Side-chain chemistry of a nanobody against a Bacillales thioesterase

This site on a Bacillales thioesterase posed a mixed chemical problem: acidic side chains, which are costly to strip of water, lay beside aliphatic and aromatic ones, which favor burial. A nanobody had to accommodate both across a helical stretch and an adjoining loop. All structures and outcomes here came from computation, not experiment.

Target sequence: MFTKQINVRFSECDGLGHVNNTTYYVYMEEARVDLFSLFIPTLDLNEWNLIVASTRCDYLRQVTFAETITVYTWLSRIGSSSMMIEHALQNADGLWVARGQAVMISYDYKDQQATPITADVREILSKHMSAPDGVPDIR

Starting nanobody: EVQLVESGGGLVQPGRSLTLSCAASGFTVSLWLMGWYRQAPGKQRELVAAILRERIKYADSVKGRFTISRDNAKNSIYLQMNSLRPEDTALYYCAAVDPFSGKNIYWGQGTQVTVSS

In silico complex, binder last:
Amino acid sequence: MFTKQINVRFSECDGLGHVNNTTYYVYMEEARVDLFSLFIPTLDLNEWNLIVASTRCDYLRQVTFAETITVYTWLSRIGSSSMMIEHALQNADGLWVARGQAVMISYDYKDQQATPITADVREILSKHMSAPDGVPDIR
Amino acid sequence: EVQLVESGGGLVQPGRSLTLSCAASGFTVSLWLMGWYRQAPGKQRELVAAILRERIKYADSVKGRFTISRDNAKNSIYLQMNSLRPEDTALYYCAAVDPFSGKNIYWGQGTQVTVSS
Repeated sequence: MFTKQINVRFSECDGLGHVNNTTYYVYMEEARVDLFSLFIPTLDLNEWNLIVASTRCDYLRQVTFAETITVYTWLSRIGSSSMMIEHALQNADGLWVARGQAVMISYDYKDQQATPITADVREILSKHMSAPDGVPDIR
Repeated sequence: EVQLVESGGGLVQPGRSLTLSCAASGFTVSLWLMGWYRQAPGKQRELVAAILRERIKYADSVKGRFTISRDNAKNSIYLQMNSLRPEDTALYYCAAVDPFSGKNIYWGQGTQVTVSS
């Protein structure tokens, strides 16, 4: 699994002092950056080969300015061309504040079709399929 | 509408420096995969430098001489080009893709850099 710490900034909060619901998706996107580097290590746009098919987020607890959030990221499934990415967000007290998912597909933009996840990439991804203890279920 | 506008190109002597700018609109530069590409006459467009969040990559031919940077307040990326050589002569393009939607690769119109004695 991957981990990333995020410090909640004032501009990310609404007028009630809580992190905006859409901002949780940004935290989850930031947490997936290490996955992108496995598929496109050069960062060359001509080699871009991923598409996001869907994302979701369940909000469990409010988060406020100046909190530190740890985003846990792992895979629950690796298909032929697709993968299920899991996210769980935890506050500094060890409480779960959000739970998310993303479906990503290995994709050829030139031919506009899904492509197989290569054996080398599949082997690396398989090492990141362990969830942290006590993660909440997707609702 | 997504737009990328390059500036800062020009004619310079070998060994001098230039800074290219790419002003972006229609998206937030900090969230996208962005890069500088160049195309010399008769050659294919090639990657010069790319940035995604905190990750940066350079072409081998420019490592140590060129630096990509991002200014979120100006919604812009830059290419600092030091120790310029005649072989750096090319049309330089800014490019971007949203790595999370994957819809399109966007290109600017380009800015010409000419390095000659």

Numbering is sequential along each chain, not by an antibody scheme. At the start, the binder's CDR2 reached the target's acidic E29, E30 and D34, while all three CDRs and part of the framework met the target loop from T42 to W48. Each variant was made from, and compared with, the best design so far, called the working design.

1. L33G, in CDR1, was likely a wash. The leucine had rested against target L43, L45 and W48, whereas glycine only grazed L45. New contacts from binder L31 and L52 may have offset this loss and others, including the salt bridge from binder R55 to target D34. Leucine was retained.

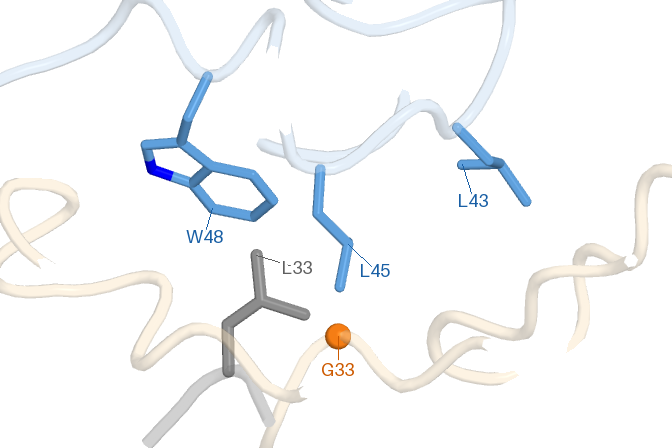
L33G is shown with target L43, L45 and W48, with the old side chain in gray, the new in orange and target residues in blue. Dashes in these pictures mark polar contacts in a single prediction; some don't hold up in repeat predictions, and the text doesn't count them.

2. With S101G introduced in CDR3, predicted affinity held steady. Serine had only brushed target I51 and Y109, and glycine lay just within reach of target V52. The side chain probably contributed little in this setting, and the working design stayed as it was.

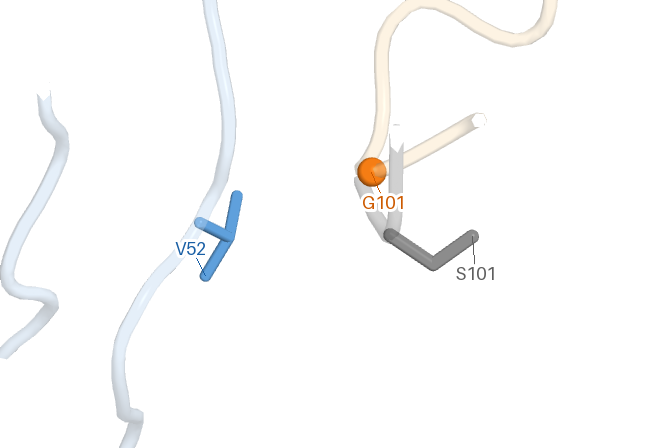
S101G is shown beside target V52.

3. Per the model, binding moved upward after R53G in CDR2 and F100R in CDR3. Binder R53 had formed salt bridges with target E29 and E30, which glycine gave up. Binder F100 had lain against target E29 and F36, whereas R100 made a salt bridge to E29 and a backbone-to-backbone hydrogen bond with target V52. CDR3 may have been the better place from which to pair with E29, but neither mutation was tested alone. Both were carried forward.

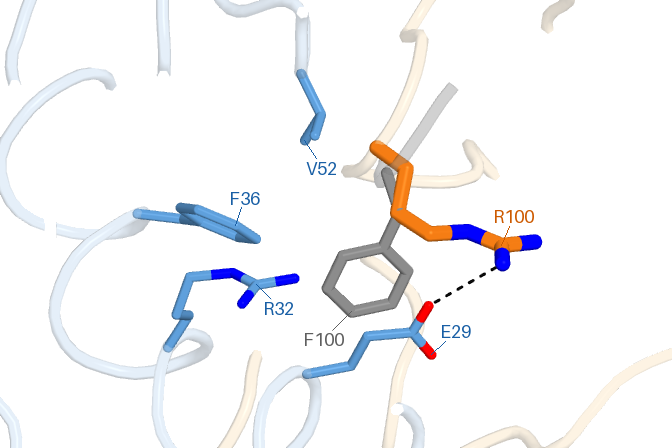
F100R is shown with target E29, R32, F36 and V52.

4. L31Q, in CDR1, was likely a setback. Both side chains leaned on target E30, so the contacts alone did not explain the difference. Leucine may have better suited the nonpolar stem of that glutamate, since glutamine brought an amide that found no hydrogen bond across the interface. Leucine stayed.

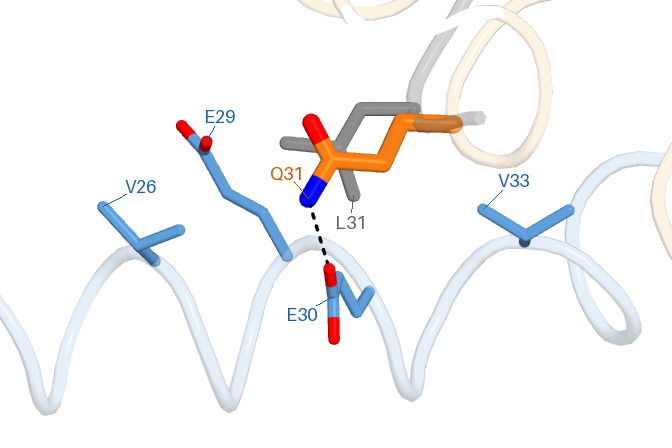
L31Q is shown with target V26, E29, E30 and V33.

5. With V97L introduced in CDR3, the computed affinity rose. Leucine met the same target residues as valine, L45 and W48, while binder A95 gained contact with target L45 and binder I105 with target N46. The extra carbon and longer reach probably filled this hydrophobic space more snugly. The mutation joined the working design.

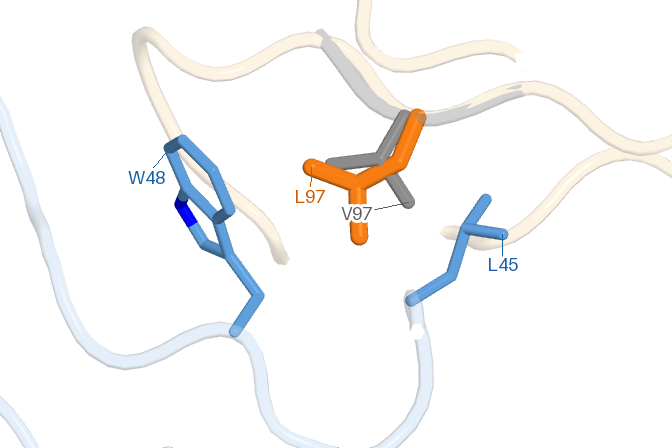
V97L is shown against target L45 and W48.

6. Modelled binding moved upward after R55H in CDR2. In the working design, arginine had touched and hydrogen-bonded to target S37, its original salt bridge to target D34 already gone. Histidine lay against both residues and hydrogen-bonded to D34, while binder L31 gained contact with target V26. The compact polar ring apparently fitted this helical surface better than a long cation did, and it was kept.

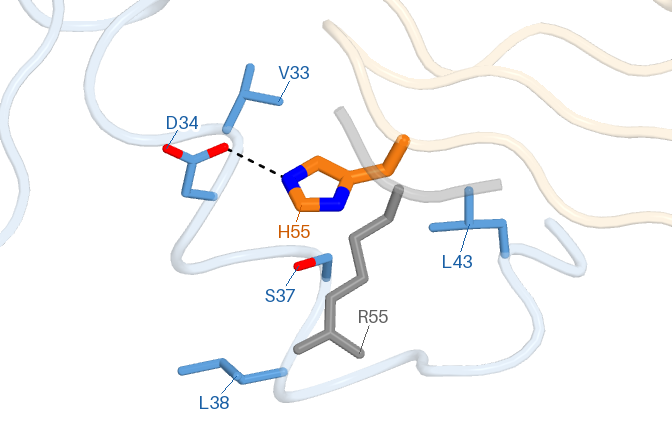
R55H is shown with target V33, D34, S37, L38 and L43.

7. K57L, in CDR2, was likely a step backward. Leucine preserved lysine's contacts with target T42 and L43, but binder L31 lost contact with target V26, and binder W107 with target L45. The position may have preferred a polar group that could face water, or the cost may have arisen from those shifts elsewhere. The mutation was dropped.

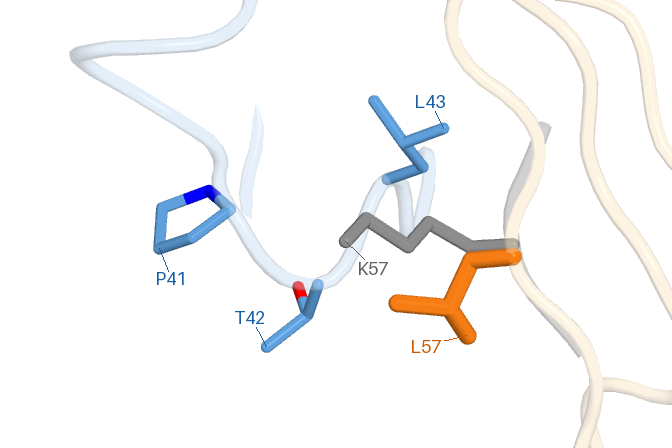
K57L is shown beside target P41, T42 and L43.

8. With A95Y introduced at the base of CDR3, predicted affinity fell sharply. Tyrosine pressed against target L45, which alanine had only skimmed. Although binder R100 and G102 also gained contacts, binder L33, L47 and I105 lost theirs with target L45, D44 and N46, respectively. The large ring probably crowded the target loop away from its other partners. Alanine was retained.

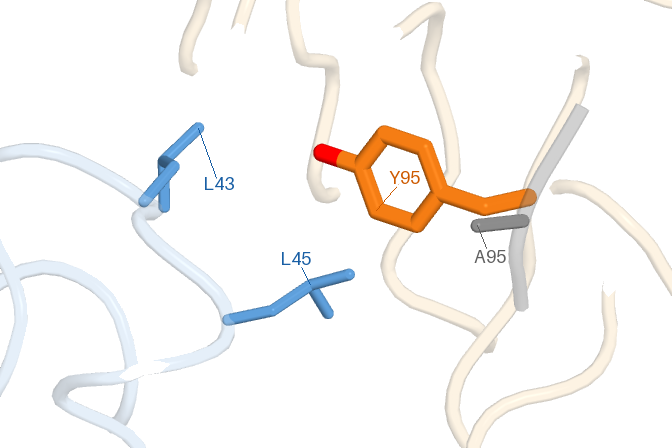
A95Y is shown with target L43 and L45.

9. Per the model, binding after K57H moved neither up nor down. Histidine met target T42 and L43 as lysine had. Since leucine had made those contacts too and fared worse, polarity may have mattered more at this CDR2 position than exact shape. The working design kept lysine.

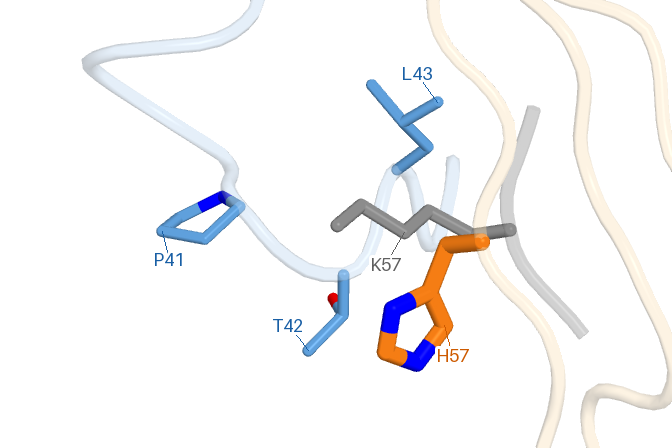
K57H is shown beside target P41, T42 and L43.

10. L97V with P99L, both in CDR3, was likely a major setback. Valine kept contact with target L45 but lost W48, undoing an earlier favorable mutation. Leucine at binder position 99 touched target F36 and W48 just as proline had. The size of the drop suggested an added cost from losing proline's backbone constraint, although P99L was not tested alone. Neither mutation was kept.

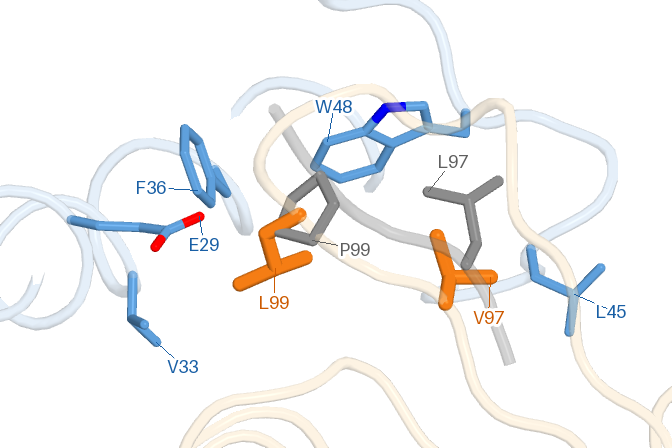
P99L and L97V are shown with target E29, V33, F36, L45 and W48.

11. With L33F introduced in CDR1, the expected affinity fell. Phenylalanine kept leucine's contacts with target L43, L45 and W48 and added D44, while binder W107 lost touch with target L45. Because glycine had been tolerated here in the starting design, excess bulk was a more plausible cause than a strict need for leucine. The variant was set aside.

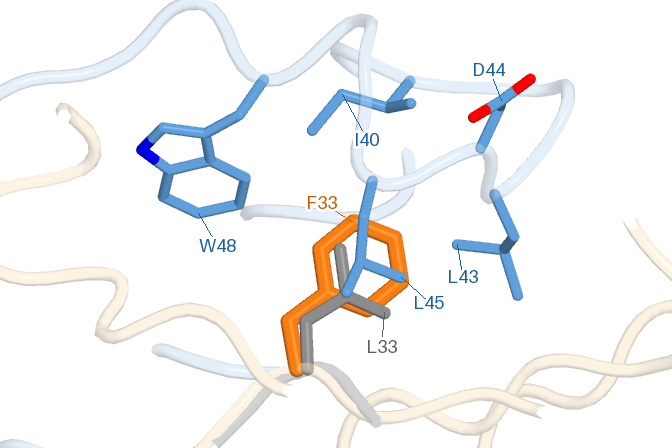
L33F is shown with target I40, L43, D44, L45 and W48.

12. Computed binding moved downward after I105W in CDR3. Isoleucine had spanned target L45 and N46, but tryptophan met only L45. Binder L31 also lost contact with target V26, and binder H55 sat less closely against target D34. The broad indole may have fitted poorly beside the loop and shifted the binder. Isoleucine stayed.

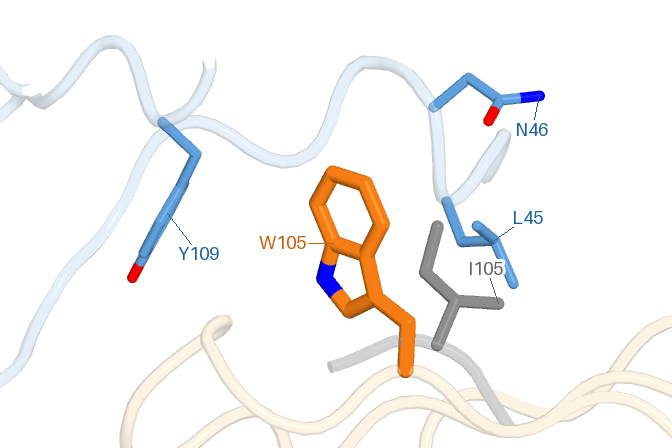
I105W is shown with target L45, N46 and Y109.

13. L97F with S101F, both in CDR3, was likely a loss. Binder F97 still reached target L45 and W48, but binder I105 and W107 lost contacts with that loop. Binder S101 had by now acquired a backbone hydrogen bond to target Y109, whereas F101 lacked it and merely brushed target V52. Crowding, the missing bond or both could have been responsible, and neither mutation was carried forward.

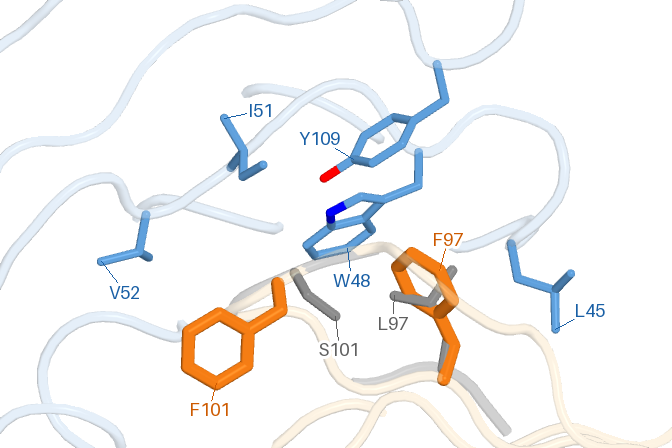
L97F and S101F are shown with target L45, W48, I51, V52 and Y109.

14. With L31T in CDR1 and H55N in CDR2, predicted affinity declined. Threonine stayed against target E30 but did not reach V26. Asparagine hydrogen-bonded to both target D34 and S37, yet lacked histidine's close packing against D34. The added hydrogen bond apparently did not repay the surface these smaller residues gave up, though their separate effects were unknown. Both were discarded.

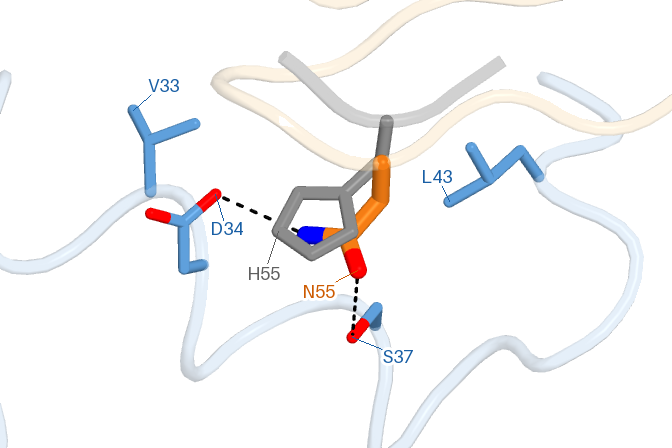
H55N is shown with target V33, D34, S37 and L43.

15. Per the model, binding moved upward after L52F in CDR2. Leucine had contacted target V33, F36 and L43, and phenylalanine extended this to S37 and W48. Binder H55 traded its packing against target D34 for a hydrogen bond to S37. The phenyl ring probably filled available space between the target's helix and loop, where it had aromatic neighbors. The mutation entered the working design.

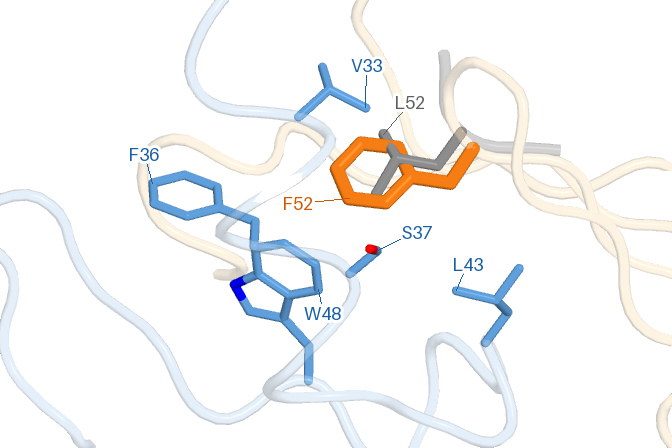
L52F is shown with target V33, F36, S37, L43 and W48.

16. A95L with P99I, both in CDR3, was likely a severe setback. Alanine had sat against target L45, and proline against target F36 and W48. The variant could not be placed reliably on the target, so its contacts could not be read. Crowding at binder position 95 and loss of proline's rigidity would each have fitted earlier results, but could not be separated. Neither mutation was kept.

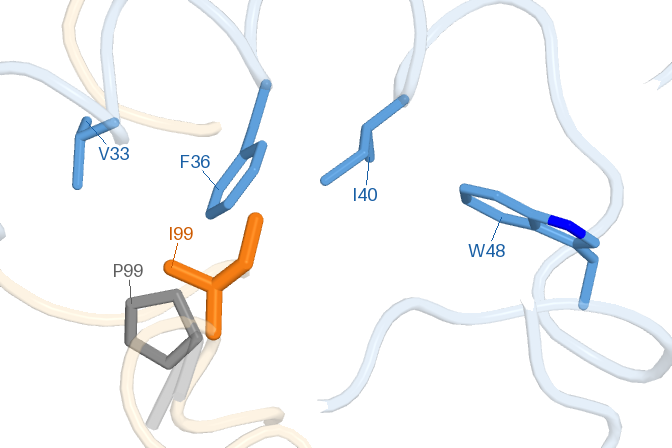
P99I is shown with target V33, F36, I40 and W48.

The best design overall was variant 15, carrying L52F, R53G, R55H, V97L and F100R. It was predicted to bind far better than the start, and its interface was modelled with confidence.

Final nanobody: EVQLVESGGGLVQPGRSLTLSCAASGFTVSLWLMGWYRQAPGKQRELVAAIFGEHIKYADSVKGRFTISRDNAKNSIYLQMNSLRPEDTALYYCAALDPRSGKNIYWGQGTQVTVSS

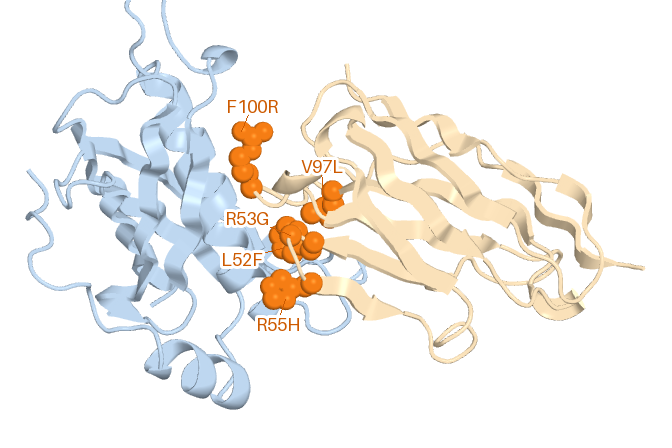
The final complex is shown with the target in pale blue, the binder in pale orange and side chains that differ from the start as orange spheres.

Taken together, the predictions favored a closely fitted hydrophobic center. Binder position 52 was best as an aromatic ring between the target's helix and loop, and position 97 as leucine against target L45 and W48. Binder P99 covered target F36 and W48, while aliphatic L31 and I105 served on either side. Framework Y37, never varied, hydrogen-bonded to target D44 and the backbone of L45.

For the acidic helix, the predictions favored well-placed partners over sheer positive charge: histidine at binder position 55 for target D34 and S37, and arginine at 100, introduced together with glycine at 53, for target E29. Binder position 57 accepted lysine or histidine but did worse with leucine. The changes to avoid in the binder were large rings at 33, 95 and 105, around target L45, and polar replacements at 31. On the less certain evidence of paired mutations, the predictions also favored keeping proline at 99 and keeping phenylalanine out of 97 and 101.